# Designing a minibinder against a phasin domain-containing protein

The target is a phasin domain-containing protein from Ectothiorhodospiraceae.

Target sequence: MNTSALNPYAMPLQRLLVSPLKALTGLTLVYLERLMLEQLDSAQRQHTQVIELARQGLPVTTGDEPQALLHAQEQALRRWQDEVLGAAKVQARLHALYLEHVQILNRHTSEGLSQALRHEPARQAA

Starting binder: MSESEAMKIALIAYLIRDISSAVKASGGSEEDIEWALEELKSYAEAFGLDPDFVREMFKKELKR

This is the structural model for those sequences.
Amino acid sequence: MNTSALNPYAMPLQRLLVSPLKALTGLTLVYLERLMLEQLDSAQRQHTQVIELARQGLPVTTGDEPQALLHAQEQALRRWQDEVLGAAKVQARLHALYLEHVQILNRHTSEGLSQALRHEPARQAA
Amino acid sequence: MSESEAMKIALIAYLIRDISSAVKASGGSEEDIEWALEELKSYAEAFGLDPDFVREMFKKELKR
Repeated sequence: MNTSALNPYAMPLQRLLVSPLKALTGLTLVYLERLMLEQLDSAQRQHTQVIELARQGLPVTTGDEPQALLHAQEQALRRWQDEVLGAAKVQARLHALYLEHVQILNRHTSEGLSQALRHEPARQAA
Repeated sequence: MSESEAMKIALIAYLIRDISSAVKASGGSEEDIEWALEELKSYAEAFGLDPDFVREMFKKELKR
């Protein structure tokens, strides 16, 4: 065990500030990228369902079977509502995963800081 | 693969590229490489990823 030869504060600023900040930046960028992709996918699916709703409205102006049309409109609205709720659930799950991973990063950083402080007690007295 | 695992892998890939760039910019000394390997191992273990795989990916990135 080489426990006494290296002073963690010889390079602690680089290890304590660069790596944790870079890791947090990376995690945030990964989260934002996935969130944006999910929002684009949901928007595309919602747009398709809105177009379907508009198409199903056209037969009403011609006097077609009103009960079948109402059923189709109810189904299209339900599909759109399900998409909106599903997108919200995915976004909440991504946010929860982000927070869970931030907690892992914070614990890792705190353990690294605690280890560095144990190796330089005299510096803290100044 | 799960979404949680995909996010962890994406984070590690980001760190490998960033740390490799920092090591190359500082001259690629053996001390900086060993520091980088220990840092990446520590992150891999914290996030439940295979440290050996992360080490091999870092070595490949250094050679680019």

All structures and binding effects described here are computational predictions rather than measurements.

## Trial 1: D18N + E39M

Binder D18, on helix 1, forms a salt bridge with target K22, while E39, on helix 2, hydrogen-bonds to target S19. The variant is expected to be a much weaker binder than the parent, here the starting design. No reliable pose emerges, but neutral asparagine cannot keep the ion pair, and methionine is a poor hydrogen-bond partner.

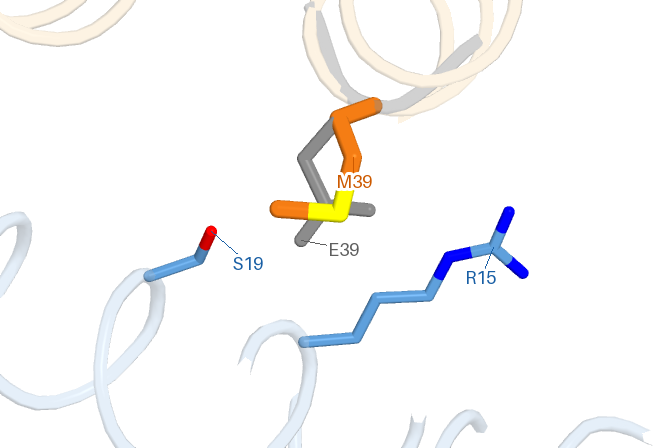
E39M overlaid on the parent's pose near target R15 and S19, with the old side chain gray, the new one orange and target residues blue. Only one of the repeated predictions is pictured each time, with dashes for its possible hydrogen bonds; the text follows the consensus of the predictions, so the two can differ.

## Trial 2: D18K + Y43L

Besides D18, this changes Y43, which touches target A23, L105 and H108 and hydrogen-bonds to the target's S19 backbone. The pair underperforms badly in silico, leaving the binding mode uncertain. Lysine may repel K22, and leucine lacks tyrosine's reach and hydroxyl.

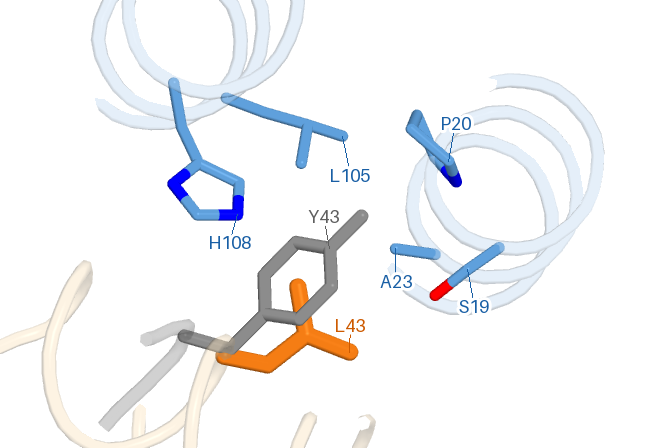
Y43L among target S19, P20, A23, L105 and H108.

## Trial 3: Y14R + L15W

On helix 1, Y14 lies against target G26 and L29, and L15 against target A23. These mutations are predicted to impair binding. R14 touches target L29 and V30, and W15 hydrogen-bonds to the A23 backbone, but the K22 salt bridge and binder L11's contact with G26 disappear. The larger indole may displace the helix.

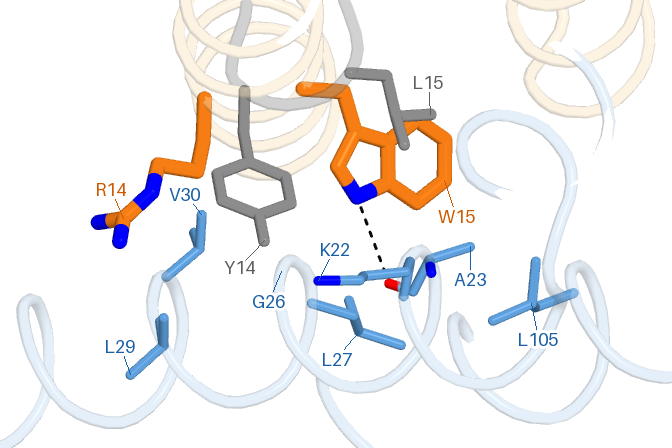
Y14R + L15W with target K22, A23, G26, L29 and V30.

## Trial 4: D18S + A46G

D18 pairs with target K22, and A46, on helix 2, rests against target H108. Predicted binding drops sharply, and the complex cannot be modelled with confidence. Serine removes the charge, while glycine gives up a methyl group and may loosen the helix.

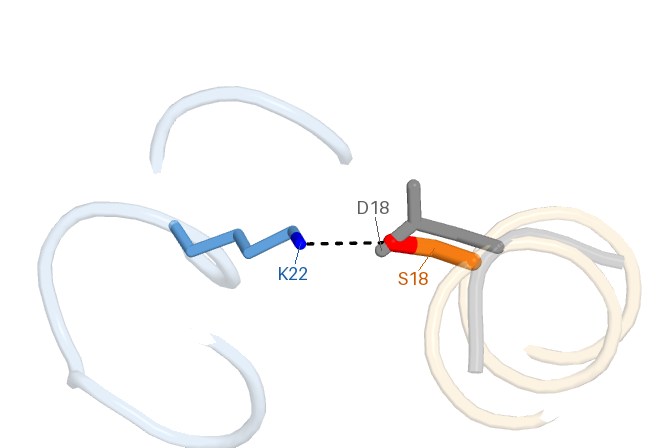
D18S beside target K22.

## Trial 5: E31V + Y43F

Binder E31 has no consistent target contact, whereas Y43 hydrogen-bonds to the target's S19 backbone. This variant underperforms the parent in silico. F43 keeps the ring's contacts with target A23, L105 and H108 but loses that bond. The missing hydroxyl is a plausible cause, although V31, still off the interface, could affect the fold.

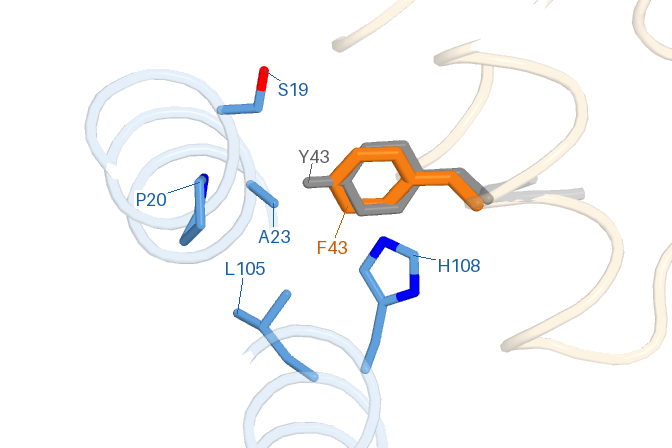
Y43F near target S19, A23, L105 and H108.

## Trial 6: Y14A + E39D

Y14 covers target G26 and L29, and E39 reaches target S19. The changes are predicted to impair binding severely, with no dependable pose. Alanine presumably leaves the surface around G26 uncovered, and shortening residue 39 may add to the cost.

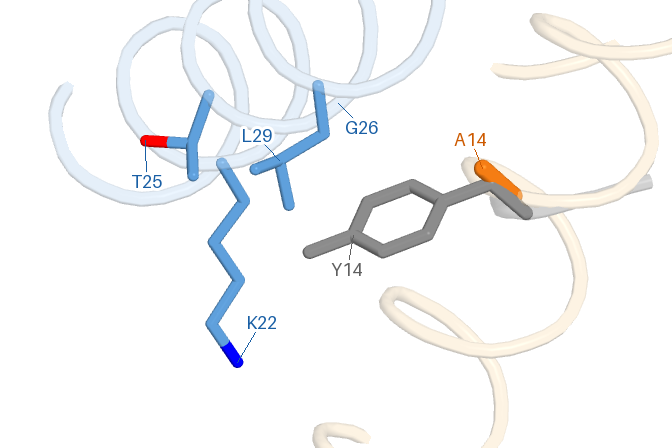
Y14A facing target K22, T25, G26 and L29.

## Trial 7: Y14K + A46V

Y14's ring meets target G26 and L29, while A46's methyl meets target H108. A far weaker binder is expected, and its placement is unresolved. Lysine replaces a flat ring with a flexible positive chain near target K22, and β-branched valine suits helices less well than alanine.

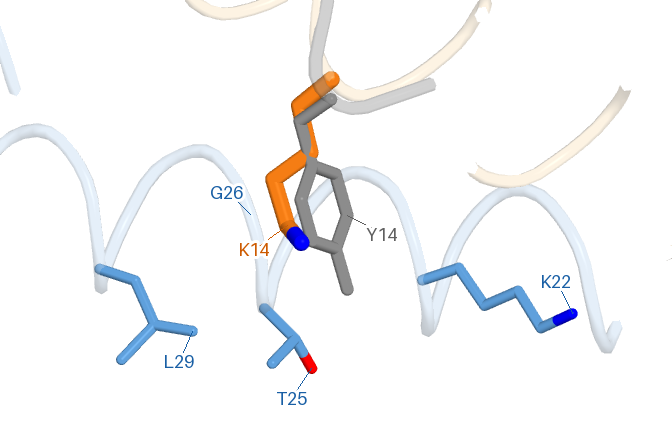
Y14K near target K22, T25, G26 and L29.

## Trial 8: A6I + D18E

On helix 1, A6 makes a backbone hydrogen bond to target R34, and D18 pairs with target K22. The variant outperforms the parent in silico and replaces it. I6 now leans against R34, a contact binder M7 loses, and E18 preserves the salt bridge. Extra nonpolar surface or glutamate's greater reach and helix preference could explain the gain.

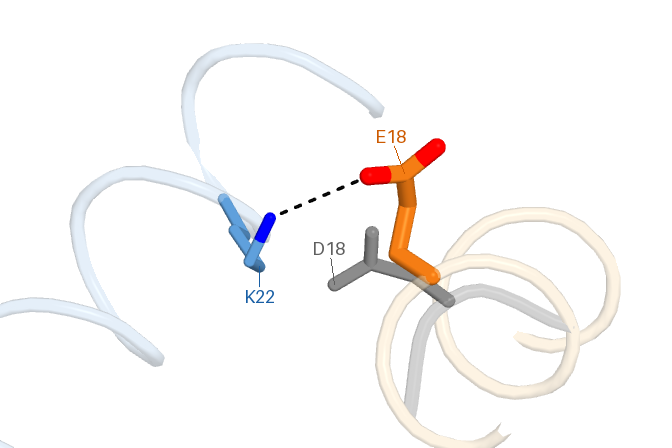
D18E next to target K22.

## Trial 9: M7A + A46K

M7 nestles among target V30, Y31, L97 and H101, and A46 adjoins target H108. Together the mutations are predicted to weaken binding greatly, and no trustworthy pose results. Alanine probably leaves a hydrophobic cavity, though lysine may also fit poorly beside H108.

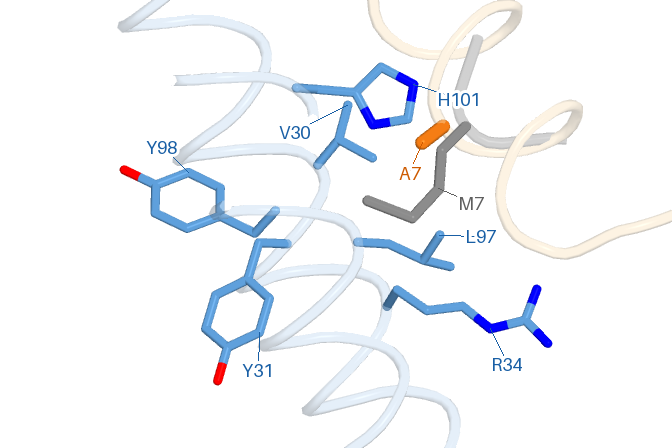
M7A surrounded by target V30, Y31, L97 and H101.

## Trial 10: E18R + D32S

In this parent, E18 forms a salt bridge with target K22, and D32, on helix 2, forms one with target R15. The variant falls far behind in silico, without a credible binding mode. Neither replacement can supply a negative partner, and arginine likely repels K22.

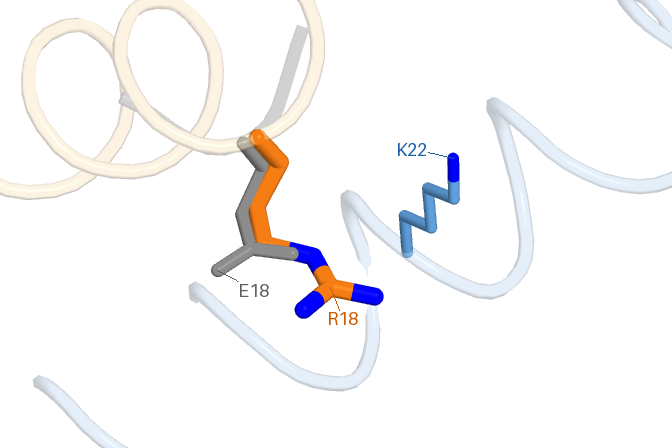
E18R beside target K22.

## Trial 11: A10G + E39N

Binder A10 touches target V30, while E39 now only grazes target L16 and S19. This pair is predicted to improve binding and is carried forward. N39 hydrogen-bonds to S19, G10 makes little contact with V30, and binder Y14 and E18 settle against target K22. The amide may suit this loop, or glycine may let the helices sit closer.

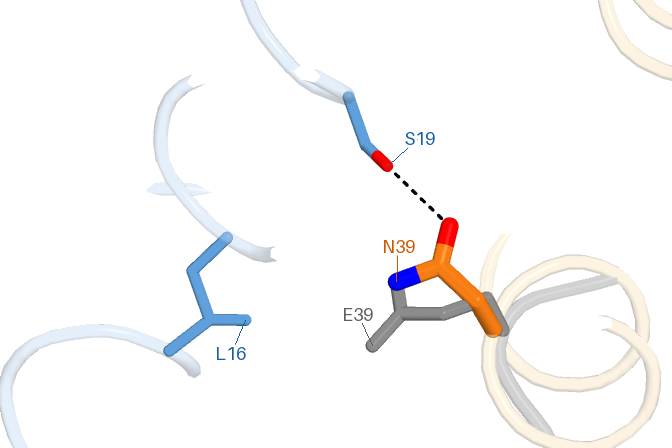
E39N by target L16 and S19.

## Trial 12: Y14M + D32L

Y14 now spans target K22, T25, G26 and L29, and D32 pairs with target R15. The result is expected to bind much more weakly, and its pose is uncertain. Methionine may be too narrow to replace the ring, while leucine forfeits the salt bridge.

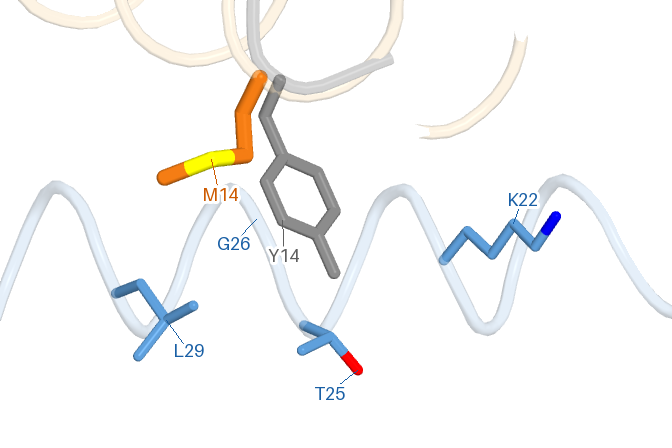
Y14M opposite target K22, T25, G26 and L29.

## Trial 13: S4A + E18G

Near the start of helix 1, S4 hydrogen-bonds to target H101; farther along, E18 pairs with target K22. The variant underperforms in silico. A4 only brushes target L97 and H101, G18 scarcely reaches K22, and binder M7 shifts from target V30 toward L27 and Y98. Losing the polar anchors probably outweighs this repacking.

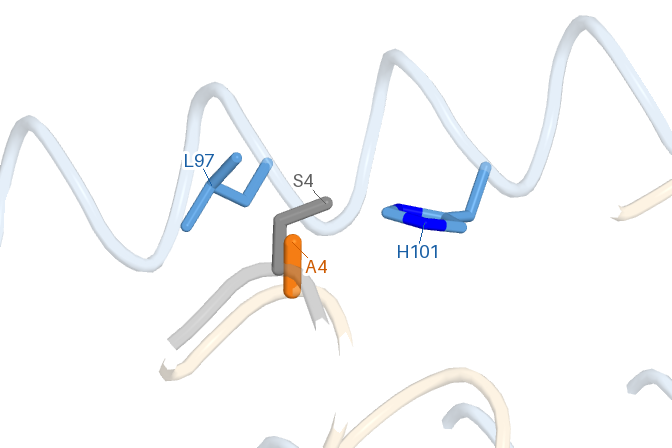
S4A near target L97 and H101.

## Trial 14: E3D + E18R

E3 touches target L94 and forms a salt bridge with target R34, as E18 does with K22. These mutations are predicted to impair binding heavily. D3 keeps those contacts and adds a bridge to target R93, but R18 puts positive charge beside K22, and binder M7 loses target L94. Repulsion is the likeliest cause, consistent with the other charge reversals at position 18.

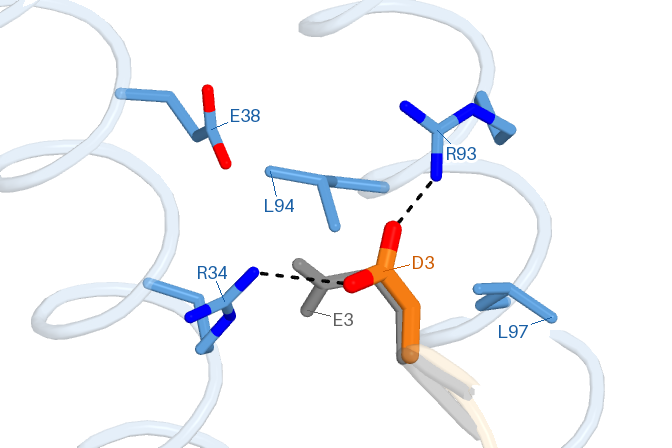
E3D with target R34, R93 and L94.

## Trial 15: S42T + Y43N

S42 hydrogen-bonds to target H108, and Y43 lies among target S19, A23, L105 and H108. The variant is expected to be a far weaker binder. T42 loses the hydrogen bond, and N43 makes only glancing contacts. Asparagine seems too small and polar to fill the ring's place, though threonine may share the blame.

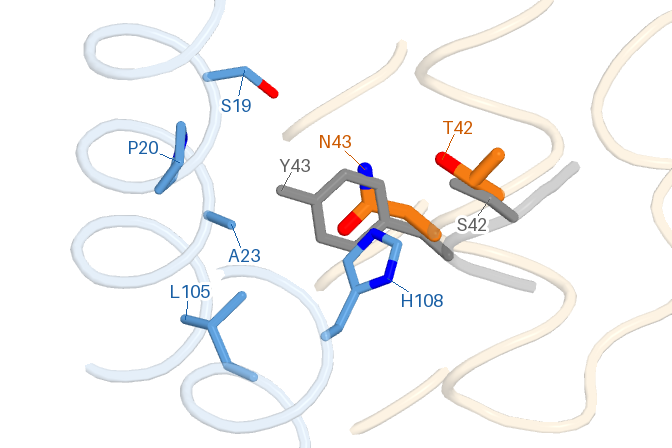
S42T + Y43N facing target S19, A23, L105 and H108.

## Trial 16: L11F + W35I

L11, on helix 1, touches target A23, G26 and L27, while W35, on helix 2, rests against target R15. The pair outperforms the parent in silico and is kept. F11 retains the same partners, I35 meets target L13 instead, and binder L15 gains target V18, although Y14 loses K22 and T25. Phenylalanine may better fill the space over G26, and isoleucine may suit the nonpolar L13.

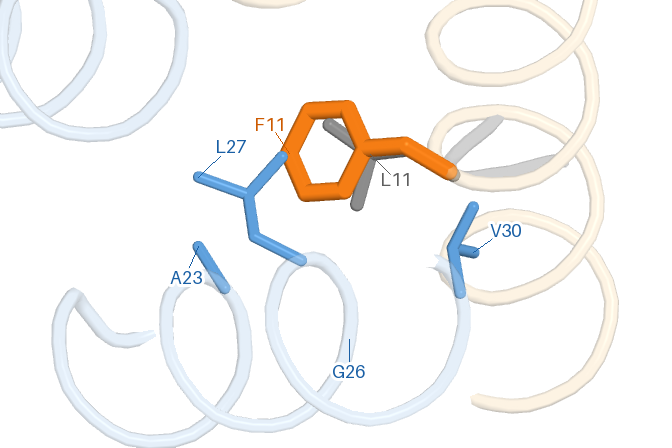
L11F against target A23, G26, L27 and V30.

## The final design

The best design combines A6I + A10G + L11F + D18E + W35I + E39N. It far outperforms the starting binder in silico, with a confidently modelled interface.

Final binder: MSESEIMKIGFIAYLIREISSAVKASGGSEEDIEIALENLKSYAEAFGLDPDFVREMFKKELKR

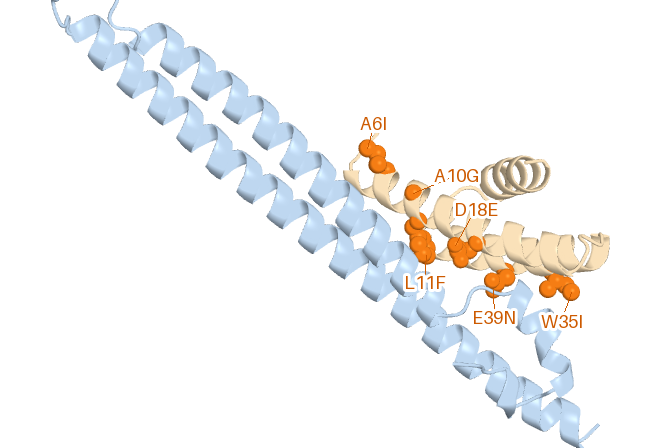
The final complex, with the target pale blue, the binder pale orange and side chains that differ from the start as orange spheres.

## What this target wants

Every trial changes two residues, so individual preferences remain inferences. The clearest pattern is at binder position 18, where the predictions favor an acid facing target K22. Every variant with a neutral or positive residue there underperforms.

Along helix 1, they favor hydrophobic coverage: M7 among target V30, Y31, L97 and H101, F11 over A23, G26 and L27, and Y14 across G26 and L29. I6 against target R34 and tiny G10 accompany predicted gains. At the helix's start, E3 pairs with target R34 and S4 hydrogen-bonds to H101.

On helix 2, the predictions favor nonpolar I35 near target L13, and N39 and Y43, which both hydrogen-bond to the target's V18 backbone in the final model. S42 and small A46 meet target H108. F47, never varied, touches target L27, H101, I104 and L105.

The predictions argue against positive charge beside target K22, replacing either binder tyrosine, and shrinking M7. Replacing D32 or A46 also accompanies large predicted losses, but always alongside another suspect mutation.